# Building a minibinder around a nuclease's lone tryptophan

A single tryptophan appears in our target sequence, which comes from a bifunctional nuclease family protein. It sits on a strand, in a site made of neighboring strands, a stretch of helix and the chain's C-terminal tail.

Target: MLSQPPVLVEVELLDVAIEETTEAFVMFLKEVNGNRILPIWIGQNEGQSIKIALENFKVPRPLTHDLIKSIFLAFNAKVEKVVINGLKNSTYHARLILRQGKRLISIDARPSDAVAIAVRIGAPIFVVKEIMESSGVEPEKNQ

Starting binder: MTLAEFLASEEFKRYVERYGINNPFFKRLLNLYLRILEDGDEEAEREAERLIKEFLEEFKKEF

Co-folded model of the target and the binder:
């Protein structure tokens, strides 16, 4: 049986939810052309970074993800997309896909870091179809 | 507690770990969440608060 390339589902960052007492964070990635939502529980620092970018808050100093964006610019590397491509031992994996001249570069990343960068740069975010099928949730329909 | 705080909470995370992500309660909460985020739906906010209160009362008995 021949292997097939993965089918990608485009998503957008819907929101980052915060439980302030425990500093727990979850990000919600919603299908662009569908109704499913993928929840991913993420770390505090990355969650704050995503929320800041999502809400366009001004900060006095560049955050880590702002610095990473600047580094990519300095090396003439463009983030073409982010792909959430794996789920292993209840941990999601992502790839940052960069273009530098003619080269494509794939960097392993936590989904939280990849999304924090994507939101700052305006890069599209994708989830492999199988992950969306197994872990995506379709909201109850409105009445 | 707001719906956003609840969705991020340890209590709800444990619930999802036990009962799976594709369950009717989570689907209902996500519907309410979208109505709150997209429309500022105050009725959805009140319903979410009611559901959260009921959940937390029942959670104490079972977890």
């Amino acid at each position: 049986m021949l292997s097939q390339p993965p089918v990608l589902v485009e998503v957008e960052l819907l929101d980052v939810a915060i439980e302030e007492t425990t500093e727990a964070f979850v990000m919600f990635l919603k299908e662009v052309n569908g109704n499913r939502i993928l929840p991913i529980w993420i770390g505090q620092n990355e969650g704050q970074s995503i929320k800041i970018a999502l809400e366009n808050f001004k900060v006095p100093r560049p955050l880590t993800h702002d610095l990473i964006k600047s580094i990519f610019l300095a090396f003439n590397a463009k983030v073409e997309k982010v792909v959430i491509n794996g789920l292993k031992n209840s941990t999601y994996h992502a790839r940052l896909i960069l273009r530098q001249g003619k080269r494509l570069i794939s960097i392993d990343a936590r989904p939280s870091d990849a999304v924090a960068i994507a939101v700052r740069i305006g890069a599209p975010i994708f989830v492999v179809k199988e992950i969306m099928e197994s872990s995506g949730v379709e909201p109850e329909k409105n009445q | 507690m707001t719906l956003a705080e609840f969705l991020a909470s340890e209590e709800f995370k444990r619930y999802v770990e036990r009962y799976g992500i594709n369950n009717p309660f989570f689907k209902r909460l996500l519907n309410l969440y979208l109505r709150i985020l997209e429309d500022g739906d105050e009725e959805a906010e009140r319903e979410a608060e009611r559901l959260i209160k009921e959940f937390l009362e029942e959670f104490k008995k079972e977890f």

All structures and binding outcomes here come from a prediction model, not from experiments.

The 63-residue binder meets the site with three helices and a loop. Helix 1 lies on the target's strands near Ala17, helix 2 touches the tryptophan, Trp41, and helix 3 reaches from the target's Leu14 to its tail around Glu140. Mutations always refer to the binder. Each variant is compared with the template, the best design so far, and is carried forward only if it ranks better.

## Helix 3, between strands and tail

What happens with Y33I/R35T, both in helix 3?

Result: The variant ranks far worse, and the model cannot place it confidently. In the template, binder Tyr33 hydrogen-bonds to the target's Asp15 and rests against its Phe28, while binder Arg35 only grazes the target. Isoleucine has neither ring nor hydroxyl, making Y33I the likelier cause.

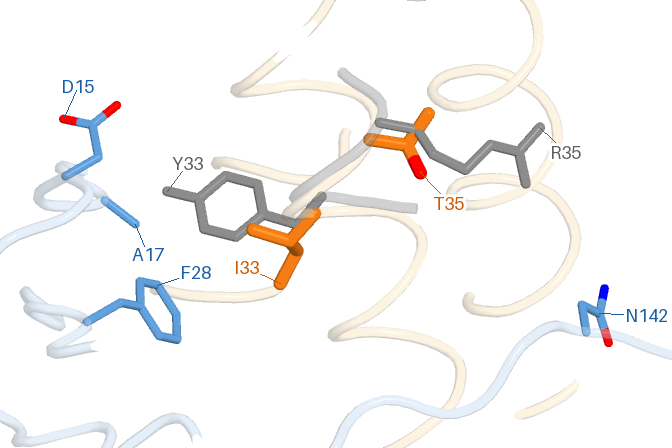
Y33I/R35T near the target's Asp15, Phe28 and Asn142, with old side chains gray, new ones orange and target residues blue. Throughout, dashed lines are the polar contacts of just the one model drawn; the text counts only contacts that most of the models share.

How does the neighboring pair Y33H/L34E fare?

Result: The calculation disfavors it. Histidine keeps the hydrogen bond to the target's Asp15 and the contact with Phe28. Glutamate gains a salt bridge to the target's Lys30 but gives up leucine's contacts with Leu14 and Pro139. A charge may be a poor trade in this greasy patch.

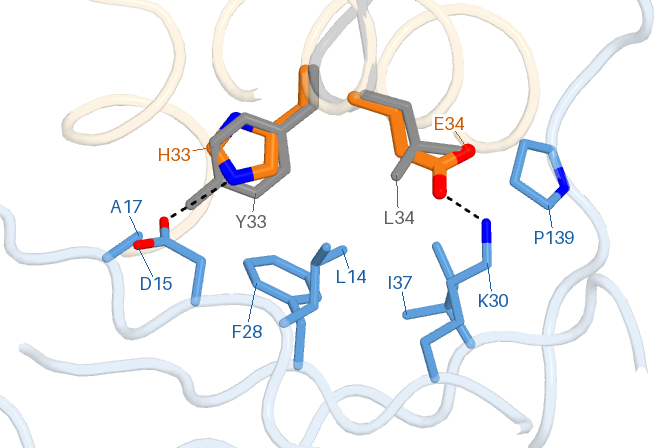
Y33H/L34E beside the target's Leu14, Asp15, Phe28, Lys30 and Ile37.

What if R28E/R35D turns two helix 3 arginines acidic?

Result: Binding is predicted to diminish. Binder Glu28 makes hydrogen bonds to the target's Glu140 backbone and Asn142, while binder Asn31 loses its own bonds to them. Asp35 finds no lasting partner. Extra negative charge may be unwelcome beside this glutamate-bearing tail.

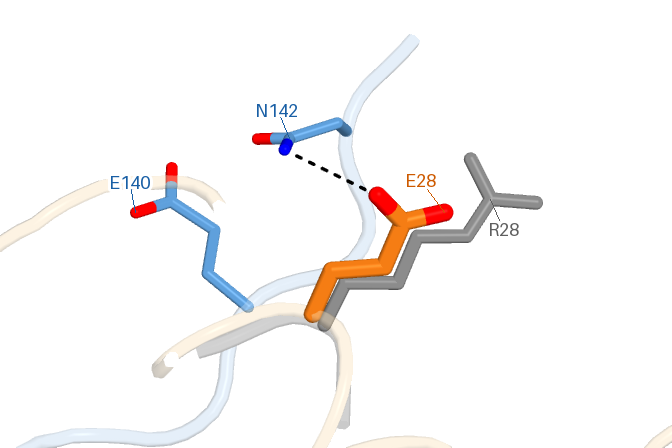
R28E with the target's Glu140 and Asn142.

What does K27N/L34F do to the same helix?

Result: It ranks much worse. Asn27 preserves the backbone hydrogen bond to the target's Glu140 but no longer touches Pro139. Phe34 still meets the target's Leu14 and Ile37, yet loses Pro139 and Lys30. Hydrophobicity alone may not be enough at position 34, where leucine's shape could matter.

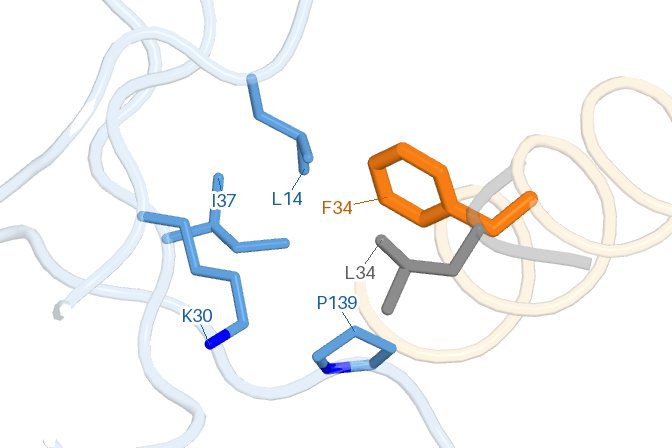
L34F among the target's Leu14, Lys30, Ile37 and Pro139.

## Across the binding face, from Ala17 to the tail

How does A4G/L30I, spanning helices 1 and 3, compare?

Result: The ranking is essentially unchanged, so the template stays. Glycine lacks the methyl group that rested on the target's Ala17. Ile30 lets go of the target's Phe28 but still covers Val137 and Pro139, suggesting that either aliphatic side chain suits this spot.

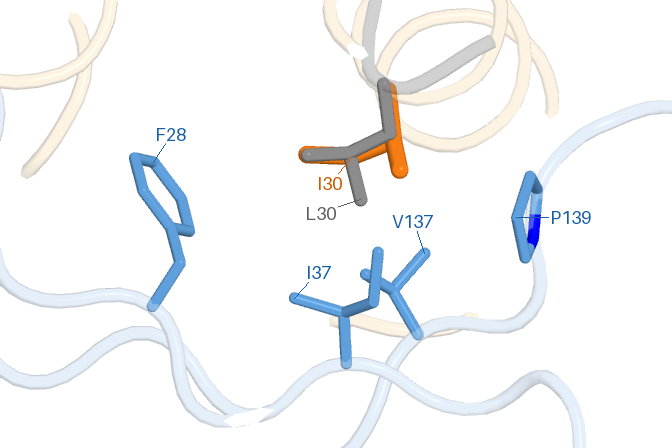
L30I near the target's Phe28, Ile37, Val137 and Pro139.

And A8S/N31L, in those same helices?

Result: This variant is strongly disfavored, with no reliable bound structure. In the template, binder Ala8 nestles against the target's Ala17, Ile18 and Glu19, and binder Asn31 hydrogen-bonds to the tail. Serine adds polarity to a close contact, and leucine's side chain cannot hydrogen-bond. Either could be responsible.

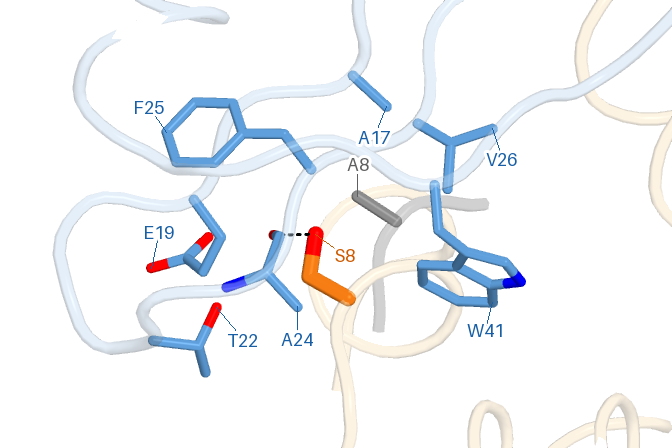
A8S near the target's Ala17, Glu19, Phe25 and Trp41.

What follows from A8L/I21S, in helix 1 and the loop before helix 3?

Result: Predicted binding diminishes sharply, and the binder's placement is again uncertain. Leucine may be too large for the space that binder Ala8 occupies. Serine also removes the hydrophobic bulk that binder Ile21 sets against the target's Pro39, Ser135 and Val137.

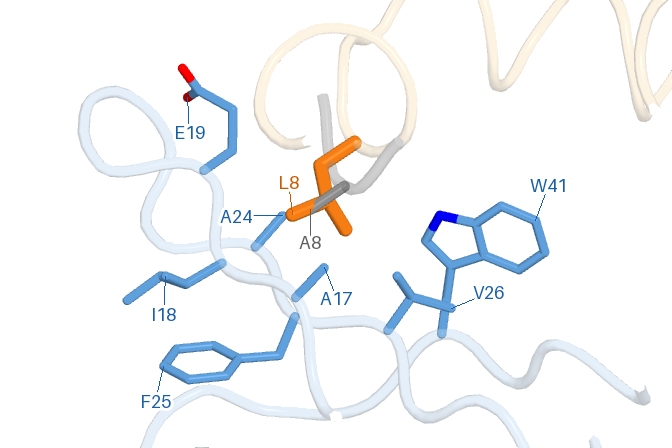
A8L facing the target's Ala17, Ile18, Glu19 and Trp41.

What do the larger side chains of V16W/N31R bring to helices 2 and 3?

Result: The variant ranks worse. Binder Trp16 keeps the target's Trp41 and also reaches Pro39 and Val137. Arg31 forms a salt bridge with the target's Glu140, replacing asparagine's hydrogen bonds to the tail. Elsewhere, binder Leu30 slips off the target's Phe28, so the added bulk may disturb the fit.

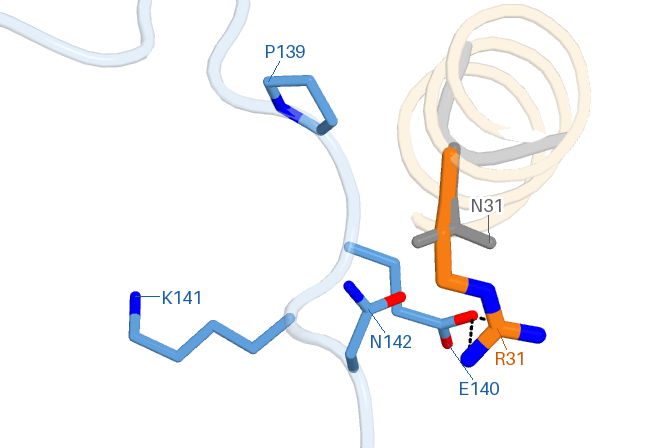
N31R beside the target's Pro139, Glu140, Lys141 and Asn142.

## Along helix 3, from Glu140 to Leu14

How does K27E/L37F, at opposite ends of helix 3's contact surface, turn out?

Result: The calculation disfavors it heavily. Glu27 retains the backbone bond to the target's Glu140, but loses Pro139 and brings a negative charge to an acidic neighborhood. Phe37 touches the target's Leu14 and Asp15, as leucine did. Repulsion or crowding is plausible, though the contacts establish neither.

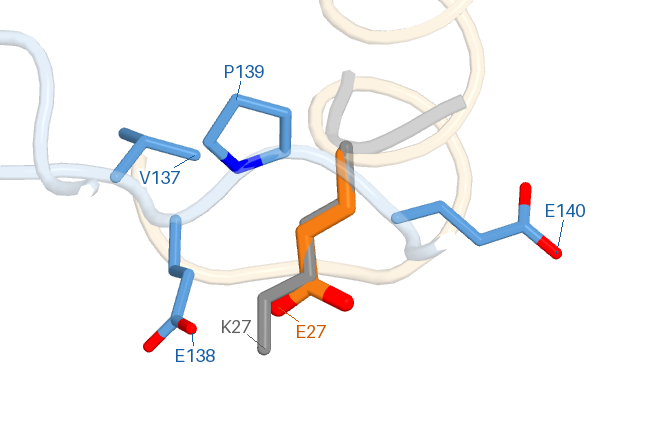
K27E alongside the target's Val137, Glu138, Pro139 and Glu140.

What about K27I/N31K, a helical turn apart?

Result: A large drop in binding is predicted. Both new residues touch only the target's Pro139. The hydrogen bonds from these positions to Glu140 and Asn142 vanish, and binder Arg28 loses Glu140 too. The helix appears to have released the end of the tail.

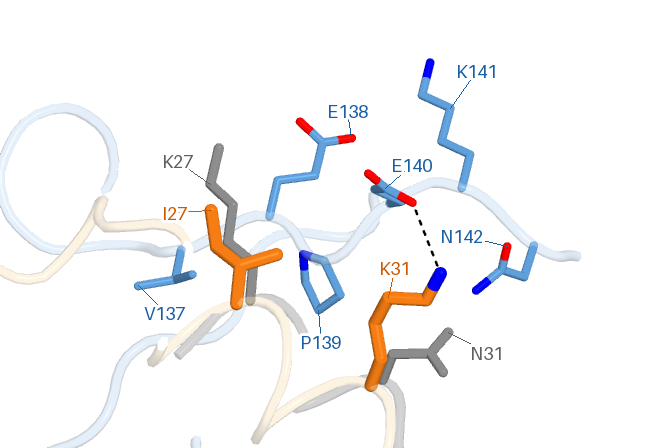
K27I/N31K against the target's tail from Val137 to Asn142.

Where does K13L/R28Y, in helices 2 and 3, land?

Result: It ranks about level with the template and is not kept. Leu13 leans on the target's Trp41, as lysine did. Tyr28 leaves the target's Glu140 for Lys141, Asn142 and Gln143. Binder Asn31 loses its hydrogen bonds while binder Lys27 gains a salt bridge to Glu140, so the tail can apparently be held in different ways.

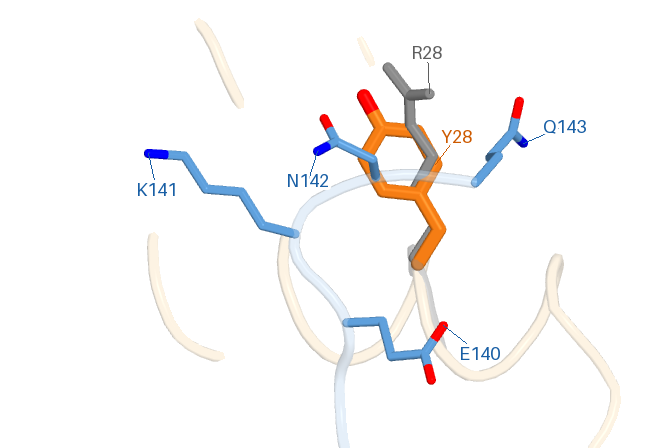
R28Y with the target's Glu140, Lys141, Asn142 and Gln143.

What is the effect of Y33E/L37Y, further along helix 3?

Result: The variant ranks far worse. Glu33 loses tyrosine's hydrogen bond and ring contacts, and puts a like charge next to the target's Asp15. Tyr37 keeps leucine's partners and adds a hydrogen bond to the target's Leu14 backbone, which probably cannot offset that repulsion.

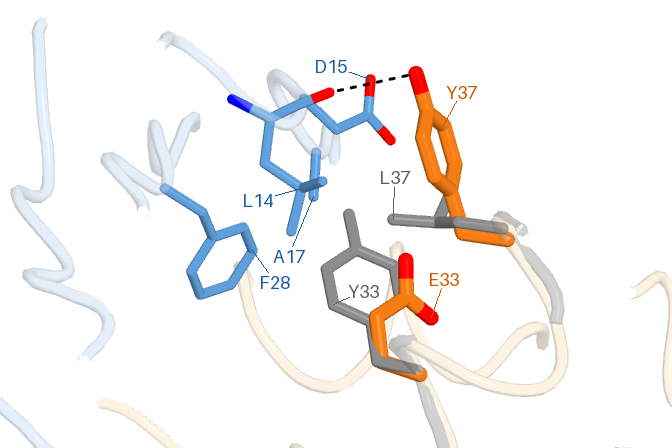
Y33E/L37Y near the target's Leu14, Asp15 and Phe28.

How does the calculation treat R28K/L30Y in helix 3?

Result: It is strongly disfavored. Lys28 stays on the target's Glu140. Tyr30 keeps Val137 and Pro139, but leaves Phe28, meets Ile37 and Glu138, and hydrogen-bonds to the target's Asn35 backbone. Binder Leu34 meanwhile loses the target's Leu14, hinting that the ring displaces the helix.

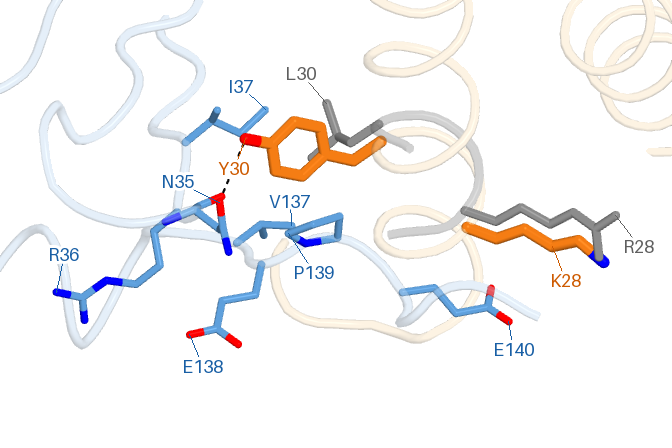
R28K/L30Y among the target's Asn35, Ile37, Val137, Pro139 and Glu140.

What comes of the conservative helix 3 pair F26Y/R28K?

Result: It is predicted to diminish binding. Tyr26 still lies on the target's Pro39 and Val137, and Lys28 on Glu140, so the contacts leave this unexplained. With R28K in both this variant and the previous one, lysine may share the blame.

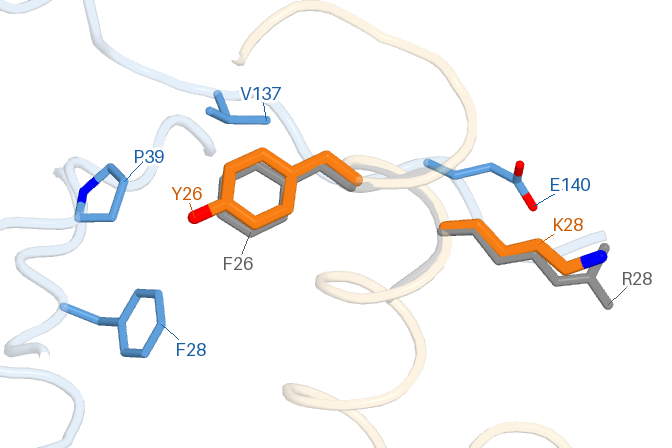
F26Y/R28K with the target's Phe28, Pro39, Val137 and Glu140.

## Helix 2, the loop and their neighbors around Trp41

What happens when K13R/N23P alters helix 2 and the loop?

Result: The variant ranks better and becomes the template. Arg13 stays on the target's Trp41, where its flat, charged end could suit the aromatic ring. Pro23 has no lasting target contact but may stiffen the loop. The backbones of binder Leu7 and Ala8 now hydrogen-bond to Trp41, although such bonds also appear in disfavored variants. Neither mutation can be credited alone.

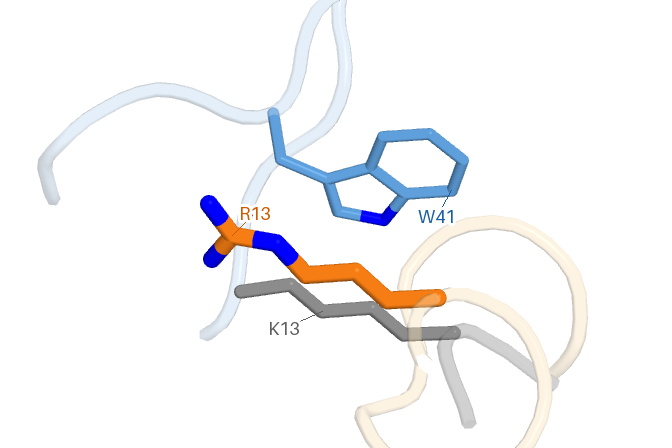
K13R next to the target's Trp41.

What if F12A/F26V trims aromatic rings from helices 2 and 3?

Result: Predicted binding hardly moves, and the template stands. Position 12 only brushes the target's Trp41, before and after. Val26 loses the target's Pro39 but keeps Val137, while binder Leu30 picks up Ile37. Neither ring seems essential to the interface.

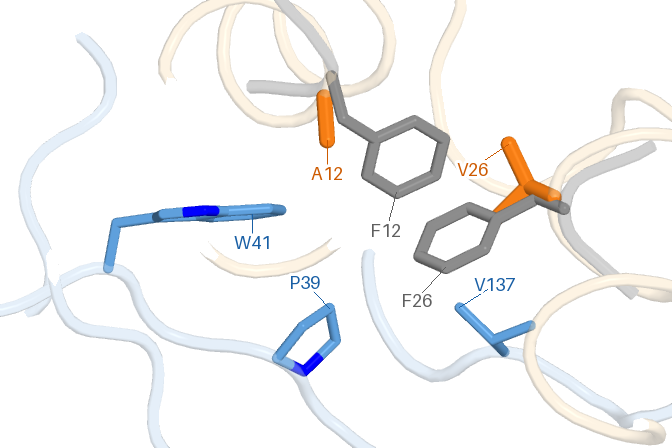
F12A/F26V near the target's Pro39, Trp41 and Val137.

How does E10P/L30I, also in helices 2 and 3, compare?

Result: The calculation favors it, making it the new template. Pro10 touches the target's Thr22, whereas glutamate had no steady partner, and proline often suits the start of a helix. Ile30 keeps leucine's contacts with the target's Val137 and Pro139. Since L30I with A4G was neutral, proline may contribute more, but no variant isolates it.

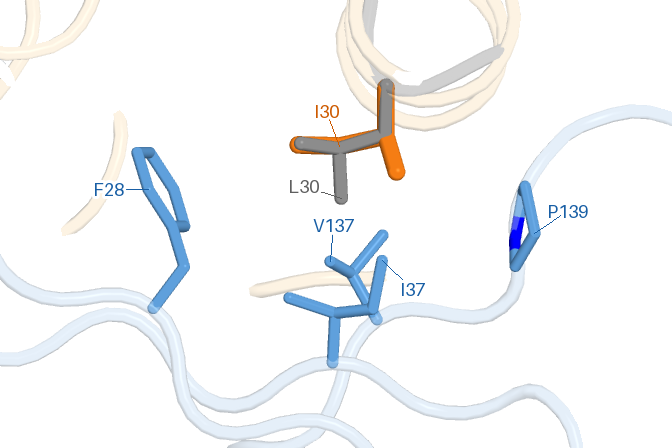
L30I amid the target's Phe28, Ile37, Val137 and Pro139.

What does R13I/I21H do in helix 2 and the loop?

Result: It ranks much worse and is dropped. Ile13 still touches the target's Trp41, but binder Ala8 loses its backbone bond there. His21 keeps the target's Ser135 and Val137, trading Ser134 and Gly136 for Pro39. Because leucine was tolerated at position 13 earlier, the polar ring at 21 is the likelier culprit, though isoleucine's branching could also matter.

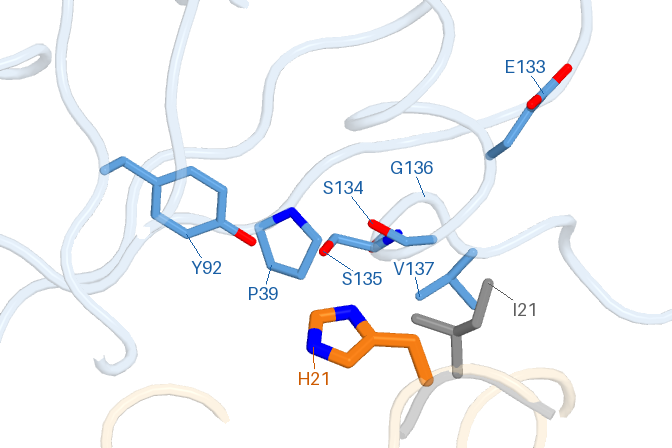
I21H near the target's Pro39, Ser134, Ser135, Gly136 and Val137.

## The whole interface

The best design carries E10P/K13R/N23P/L30I. It ranks better than the starting binder, and its interface is predicted with confidence.

Final binder: MTLAEFLASPEFRRYVERYGINPPFFKRLINLYLRILEDGDEEAEREAERLIKEFLEEFKKEF

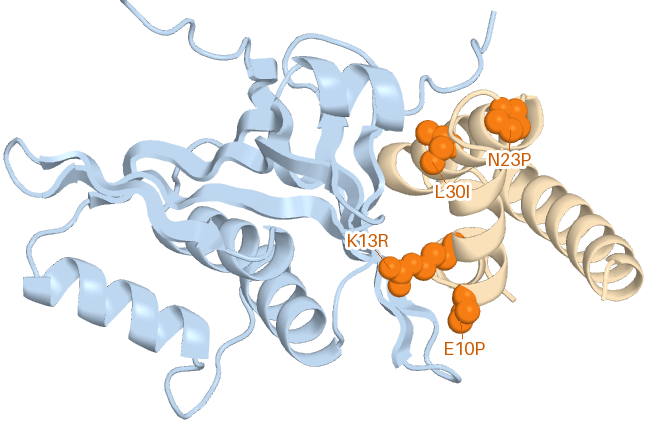
The final complex, with the target pale blue, the binder pale orange and side chains that differ from the start as orange spheres.

What does this target want? Every variant pairs mutations, so lessons about single positions remain inferences.

Along the target's strands, the predictions favor a small alanine at binder position 8, an aromatic hydrogen-bond donor such as Tyr33 facing Asp15 and Phe28, and leucines at 34 and 37 over Leu14. At the target's Trp41, they favor binder Val16 and Arg13, the latter in company with Pro23. Binder Pro10 sits by the target's Thr22.

Toward the tail, the predictions favor aliphatic binder residues, Ile21 and Ile30, around the target's Val137, with Lys27, Arg28 and Asn31 holding its Glu140. Binder positions 4, 12 and 26 seem able to shrink.

The calculations argue against acidic side chains near the target's Asp15 or Glu140, polar replacements for binder Ile21 or Leu34, and extra bulk at binder positions 8, 16, 30, 34 and 37.